# Nanobody variants against a RelE/ParE family toxin

The target is a type II toxin-antitoxin system RelE/ParE family toxin.

Target sequence: MSYKVEYTSKARKDLKKLPLDITQGIILSINSIKIDPYSYVKKIKGTKNHPLYTHRVGEHRVILDIEDDRLLIIST

Starting nanobody, numbered sequentially along the chain: EVQLVESGGGLVQAGGSLRLFCAASGFTVSNSYTAWLRQAPGKRREWVALITPSGRTDYAKSVKDRFTISRDNAKNTVSLQMNSLKPEDTAIYFCAKVNIGGGDRPLSWGQGTQVTVSS

The predicted pose of the binder on its target:
């Protein structure tokens, strides 16, 4: 079962500011983990009402929300 | 140290087929996330195909159902079968290792191989 990947407006703006090879690497990393994202993320401590997660890609960290079948990329 | 060497590029007529090869060293393709990307003249480099350690594949919409990524674990190579080629597929094609979980950069690349599709 694979999660549907979505990007927020902020995430899209963040990606536009990055070098192209970094942007493609982030996109590929997200596509790589989307079938089992919980194995590749860490929960952000202190987020009680709406837990968020981080995923490392090279030197970059991607902030994301995981719901039933959606993987939402919030910022990079 | 990670190295990727692409081969198999060339000139092909529209509607034709071409198979690209990527020889990997410094890592095992069966345990890695490997991708093909391409860069057309004057355009941004974009991913086209991905293969995961489990053998799951994913494709960019523009090439889905025309391109097939596969690997040969015994030879430690990754291939891209490209069918129904269009002039828009003209690009330098790069093989890359996707670096999950850290390091200095998200991708390690090869030097690329030129594919030219003529009308």

All structures and binding outcomes here are computed predictions, not laboratory measurements.

## L to I at position 50, G to L at position 102

Per the model, binding after changing L to I at position 50 and G to L at position 102 drops far below that of the starting design. The binder's L50, in CDR2, rests against target L28, N31 and S32, while G102, in CDR3, only grazes target R56 and G58. The variant cannot be placed reliably. Either isoleucine's branching near the backbone or the added bulk in CDR3 may spoil the fit.

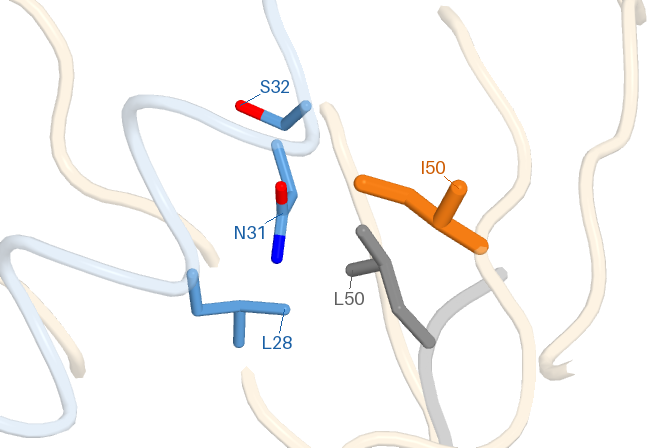
L to I at position 50 beside target L28, N31 and S32, with the old side chain gray, the new one orange and target residues blue. The close-ups each come from a single predicted structure, whose polar contacts are dashed; a bond that most other predictions lack is treated as absent in the text.

## R to G at position 56, G to S at position 103

Taken together, R to G at position 56 and G to S at position 103 appear to strongly disfavor predicted binding, so the starting design stays. The binder's R56, in CDR2, hydrogen bonds to the backbone of target N31 and S32 and leans on I35, although it sits near the similarly charged K34. G103 hardly reaches the target. No dependable complex emerges; glycine might make CDR2 too flexible.

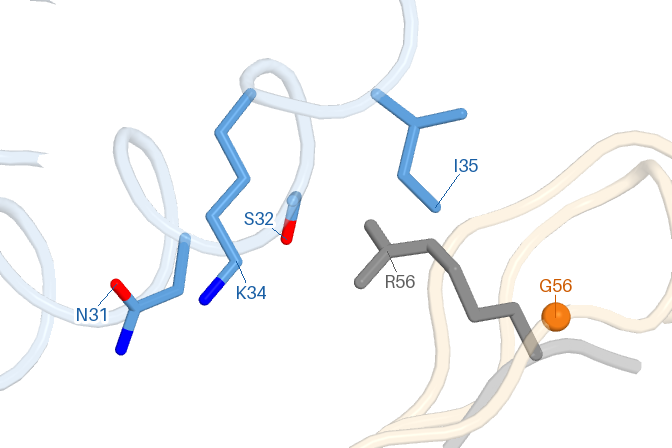
R to G at position 56, with target N31, S32, K34 and I35.

## G to S at position 103, D to G at position 104

G to S at position 103 with D to G at position 104 counts as a predicted winner over the starting design. Binder position 103 still only brushes target G58 and E59. However, G104 makes a backbone-to-backbone hydrogen bond with target E59, which D104 scarcely touches, and binder N99 gains one with target G58.

Removing a negative charge near E59 and freeing the backbone plausibly lets CDR3 settle along this target loop. Both changes carry forward as the best design so far.

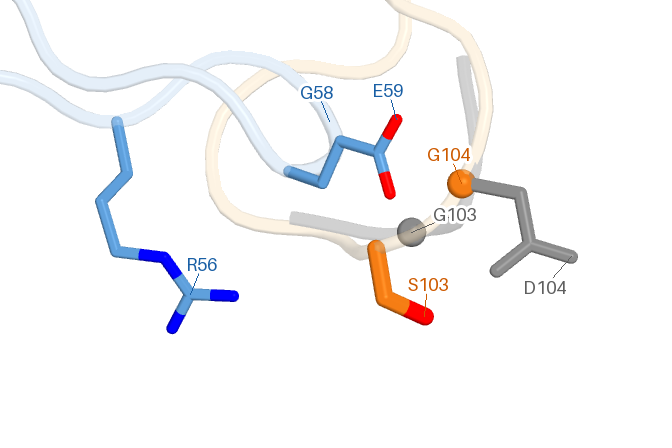
G to S at position 103 and D to G at position 104, with target R56, G58 and E59.

## I to P at position 100, G to S at position 102

With I to P at position 100 and G to S at position 102, predicted affinity is greatly diminished versus the best design so far. Before the changes, binder I100 lies against target S29, and the G102 backbone hydrogen bonds to target R56. Afterward the binding mode is uncertain. Both changes restrict the backbone, which may keep CDR3 from adopting its bound shape.

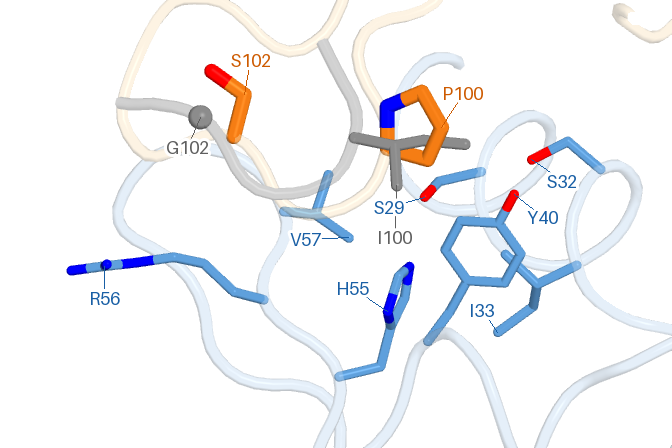
I to P at position 100 and G to S at position 102, near target S29, H55 and R56.

## I to N at position 100, R to T at position 105

If I to N at position 100 and R to T at position 105 enter the best design so far, the predicted verdict is impaired binding. Binder N100 replaces packing against target S29 with hydrogen bonds to S29 and S32 and contact with H55. Binder T105 meets target I22, whereas R105 only skims D21 and G58. The new hydrogen bonds may not repay the cost of taking a polar amide out of water, though the threonine could also be responsible.

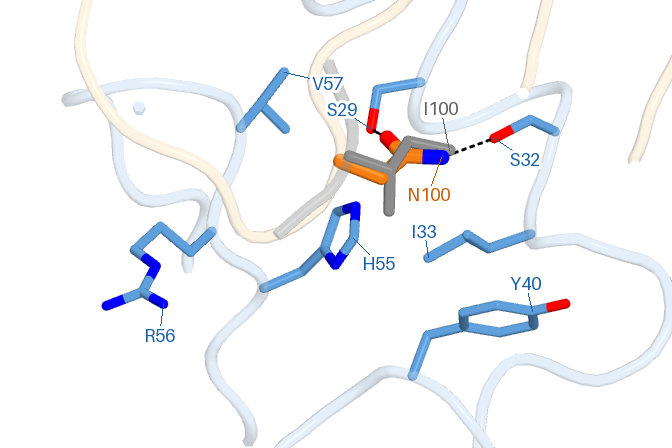
I to N at position 100, with target residues including S29, S32 and H55.

## R to N at position 56, G to P at position 104

Against the best design so far, R to N at position 56 and G to P at position 104 are predicted to leave a much poorer binder, with no trustworthy pose. Asparagine is shorter than the binder arginine that reaches the backbone of target N31 and S32. Proline lacks both an amide hydrogen and glycine's flexibility, so it may well break the backbone pairing of binder G104 with target E59.

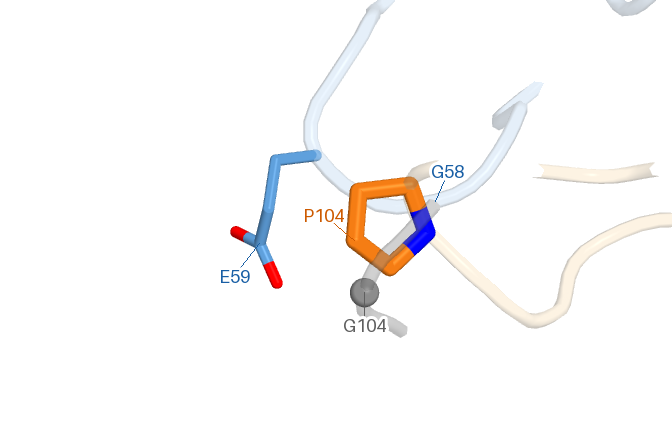
G to P at position 104, with target G58 and E59.

## D to V at position 58, R to S at position 105

After D to V at position 58 and R to S at position 105, modelled binding moves downward from the best design so far. Binder D58, in CDR2, forms a salt bridge with target K34, while valine makes only glancing contact there. Binder position 105 remains peripheral. Losing the charge pair is a likely cost, apparently not offset by a new salt bridge between binder R45 and target D21.

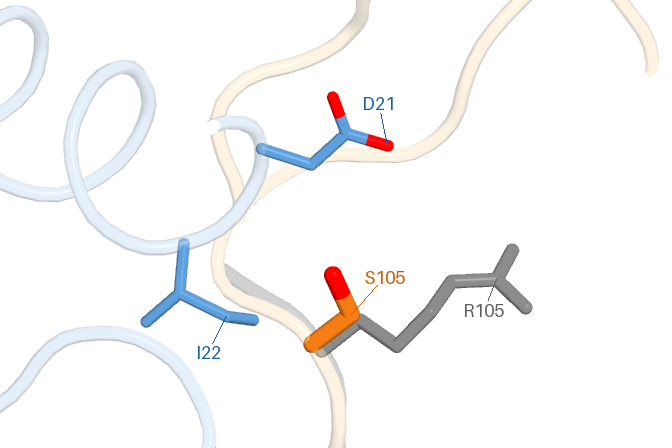
R to S at position 105, with target D21 and I22.

## L to E at position 50, S to Y at position 103

As a pair, L to E at position 50 and S to Y at position 103 appear to weaken predicted binding sharply relative to the best design so far. No convincing pose results. Glutamate would put a charge where binder L50 covers the hydrophobic target L28, a probable penalty. Tyrosine also adds bulk where binder S103 lightly touches target G58 and E59.

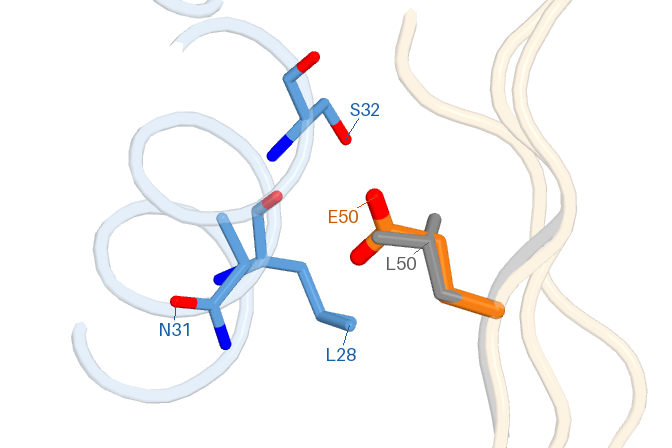
L to E at position 50, laid onto the earlier design's pose, with target L28, N31 and S32.

## P to A at position 106, L to F at position 107

P to A at position 106 with L to F at position 107 is a predicted loser to the best design so far, by a wide margin. In CDR3, binder P106 sits against target I22, G25 and H60, and binder L107 against Q24, G25 and L28. Target G25 has no side chain, which allows a close approach to the helix. The variant's placement is unresolved, but alanine may loosen this fit and phenylalanine may crowd it.

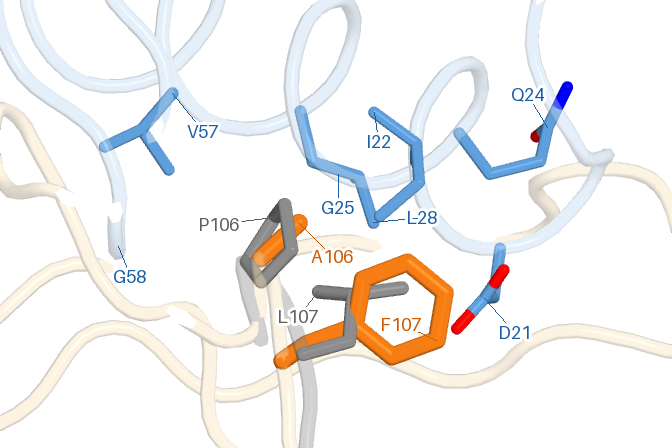
P to A at position 106 and L to F at position 107, laid onto the earlier pose, near target I22, Q24, G25 and L28.

## N to M at position 99, G to K at position 104

With N to M at position 99 and G to K at position 104, computed affinity falls below that of the best design so far. The backbone hydrogen bonds from these binder positions to target G58 and E59 disappear, as does one between binder G101 and target R56. M99 finds no lasting contact, and K104 only grazes target G58 and E59 despite its complementary charge. Backbone shape seems to matter more here than charge pairing.

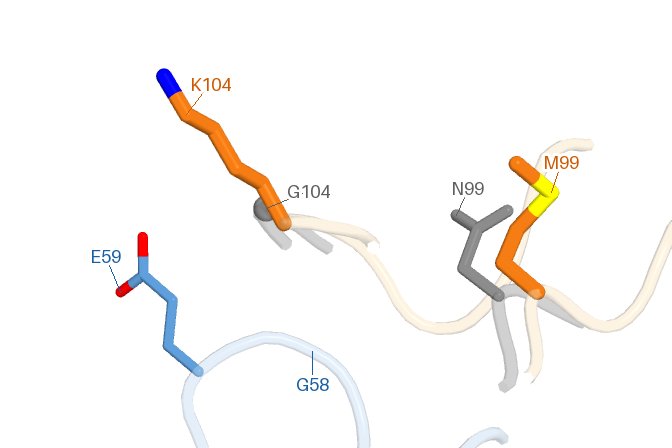
N to M at position 99 and G to K at position 104, with target G58 and E59.

## I to Q at position 100, S to W at position 103

If I to Q at position 100 and S to W at position 103 are introduced, the expected result is severe impairment of the best design so far. Glutamine makes the binder's contact with target S29 polar, and tryptophan puts a large ring at a position that hardly meets target G58 and E59. Without a reliable structure, neither can be singled out.

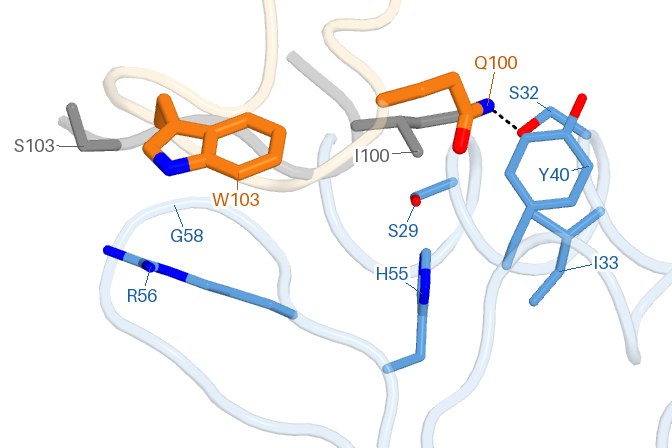
I to Q at position 100 and S to W at position 103, near target S29, H55 and G58.

## Y to L at position 33, G to S at position 104

Against the best design so far, Y to L at position 33 and G to S at position 104 are predicted to give a poorer binder. In CDR1, leucine keeps the contact with target S32 but loses tyrosine's packing and hydrogen bond with Y40. The backbone bond to target E59 shifts from binder position 104 to S103, and binder I100 leaves target S29. The missing ring and the rearranged loop could each contribute.

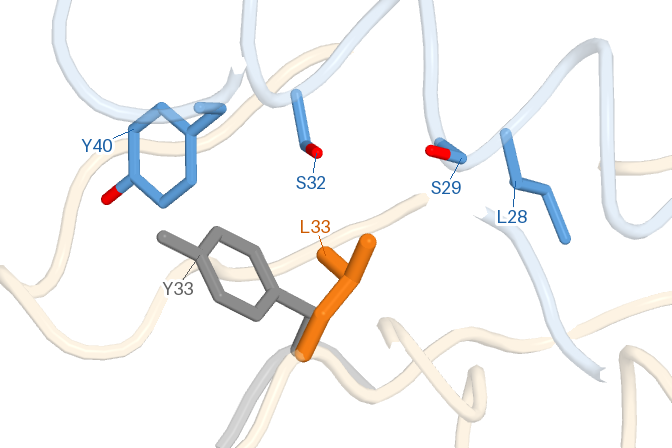
Y to L at position 33, with target L28, S29, S32 and Y40.

## Y to F at position 33, S to P at position 103

Per the model, Y to F at position 33 and S to P at position 103 move binding upward from the best design so far. Binder F33 gives up the hydrogen bond to target Y40 but still lies against S32 and Y40 and also reaches I33, suggesting that the ring matters more than the hydroxyl.

Binder P103, like the serine, makes little contact, but it may help shape CDR3: binder I100 now meets target H55, and G102 pairs with the backbone of target G58. Both changes carry forward.

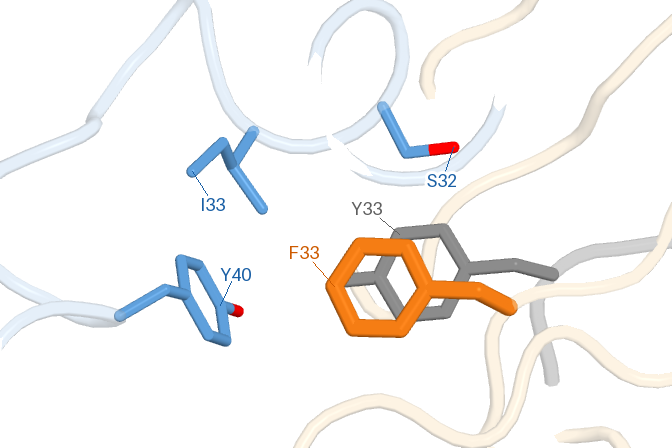
Y to F at position 33, with target S32, I33 and Y40.

## I to N at position 100, G to Y at position 104

Together, I to N at position 100 and G to Y at position 104 appear to heavily disfavor modelled binding compared with the best design so far. Binder I100 normally nestles against target S29 and H55, and G104 bonds to the backbone of target E59. The variant has no well-defined pose. Its decline fits the earlier losses involving a polar residue at 100 or a replaced glycine at 104.

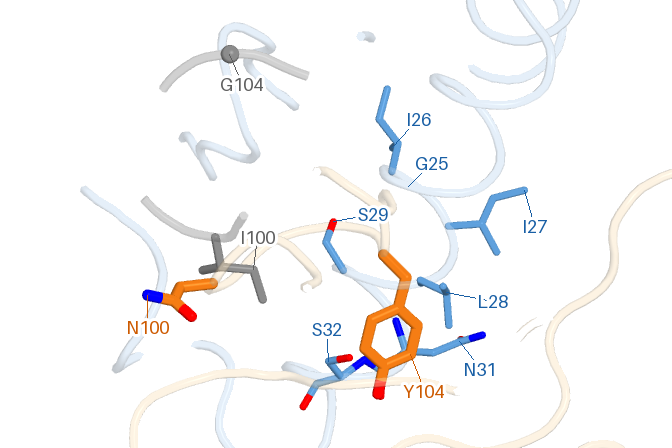
I to N at position 100 and G to Y at position 104, laid onto the earlier pose, with target residues including L28, S29 and S32.

## G to I at position 101, R to Y at position 105

G to I at position 101 with R to Y at position 105 loses badly to the best design so far in predicted binding. In that design, binder G101 pairs with the backbone of target R56, and binder R105 now forms a salt bridge with target D21 and touches I22. Isoleucine may distort the loop, and tyrosine cannot supply the charge, but the modelled complex is too uncertain to confirm either cause.

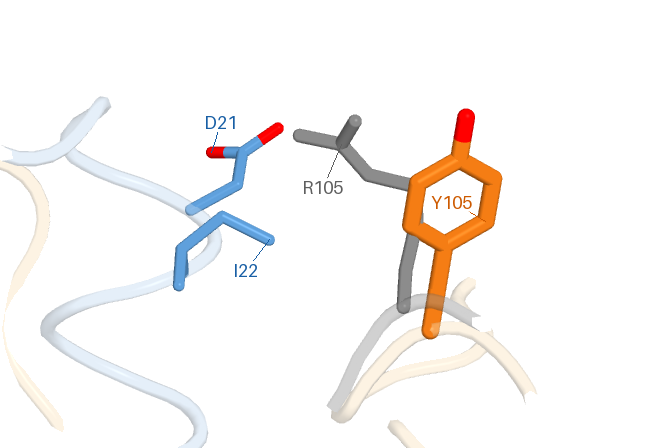
R to Y at position 105, with target D21 and I22.

## F to Y at position 33, L to R at position 107

With F to Y at position 33 and L to R at position 107, predicted affinity is far lower than in the best design so far, and no clear pose remains. Tyrosine already fits beside target S32 and Y40 in earlier designs. Suspicion therefore falls on arginine, which would bury a charge where binder L107 covers target G25 and L28.

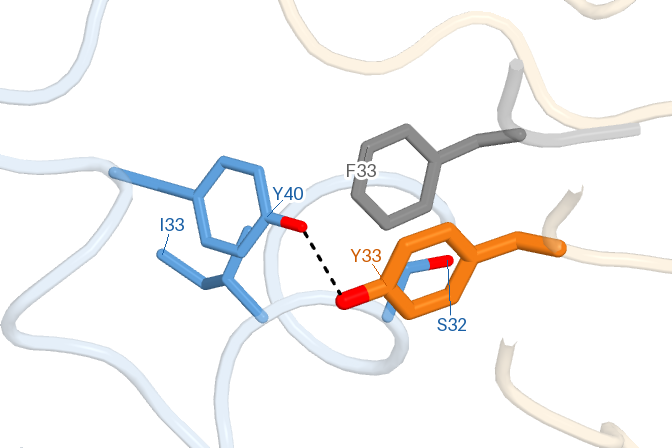
F to Y at position 33, with target S32, I33 and Y40.

## P to I at position 53, R to N at position 56

If P to I at position 53 and R to N at position 56 are introduced, the predicted verdict is improvement over the best design so far. Binder position 53 only skims target Y40 either way. Binder R56 by now just rests on target I35, and asparagine nearly loses that contact.

These contacts do not explain the gain. It does suggest that proline at 104 is the larger problem in the earlier variant containing N56. Both CDR2 changes carry forward.

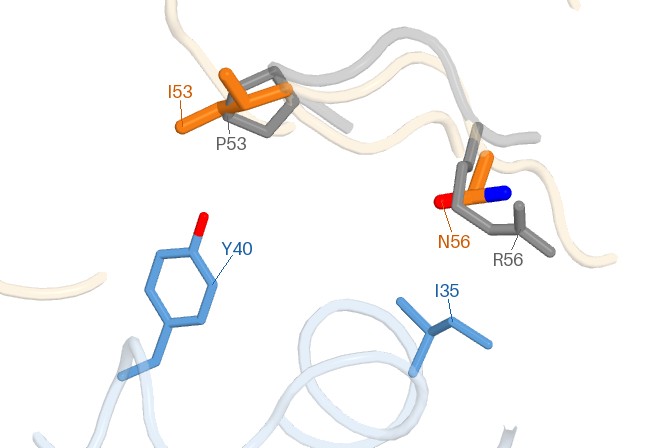
P to I at position 53 and R to N at position 56, with target I35 and Y40.

## F to Q at position 33, L to N at position 50

Against the best design so far, F to Q at position 33 and L to N at position 50 are predicted to leave a far weaker binder, without a credible pose. Binder F33 covers target S32 and Y40, and L50 covers target L28, N31 and S32. Polar amides probably cannot replace this hydrophobic packing.

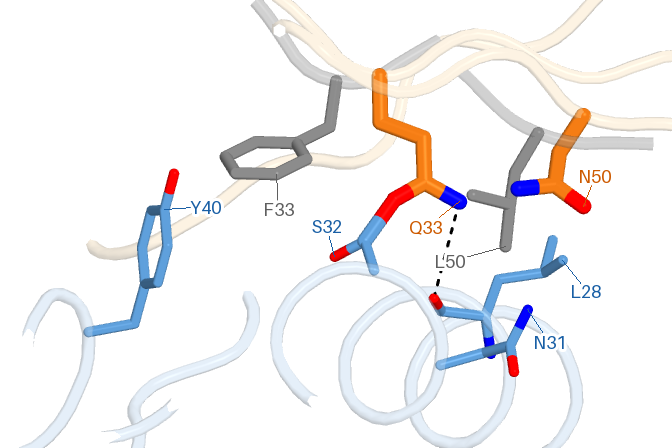
F to Q at position 33 and L to N at position 50, with target L28, N31, S32 and Y40.

## The combined changes

The best design overall carries Y to F at position 33, P to I at position 53, R to N at position 56, G to P at position 103 and D to G at position 104. Its predicted binding is far better than at the start, with moderate confidence in the interface.

Final sequence: EVQLVESGGGLVQAGGSLRLFCAASGFTVSNSFTAWLRQAPGKRREWVALITISGNTDYAKSVKDRFTISRDNAKNTVSLQMNSLKPEDTAIYFCAKVNIGGPGRPLSWGQGTQVTVSS

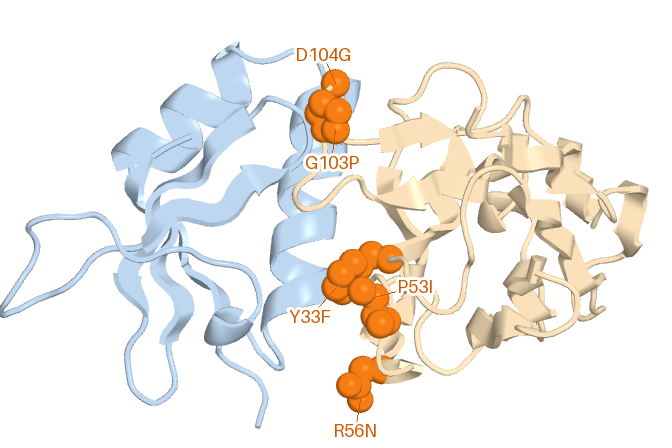
The final complex, with the target pale blue, the binder pale orange and side chains that differ from the start as orange spheres.

## What the predictions favor

Because every variant pairs two changes, preferences at single positions are inferences. The predictions favor hydrophobic coverage of the target helix around G25, L28 and S32. Binder A35, L37, W47, L50 and L107 surround target L28, and binder P106 fits against target I22 and G25. They also favor an aromatic ring at binder position 33 beside target Y40, a nonpolar side chain such as isoleucine at 100, and an acid at 58 facing target K34.

Target R56, G58 and E59 are held through backbone hydrogen bonds from binder N99, G101, G102 and G104, so those glycines appear worth keeping. Binder positions 53, 56 and 103 make little contact and accept some changes.

The predictions argue against polar or charged residues at binder positions 50, 100 and 107, losing the ring at 33, large aromatics at 103 and replacing G104. Even conservative hydrophobic changes at 50 and 107 occur only in variants predicted to bind far worse.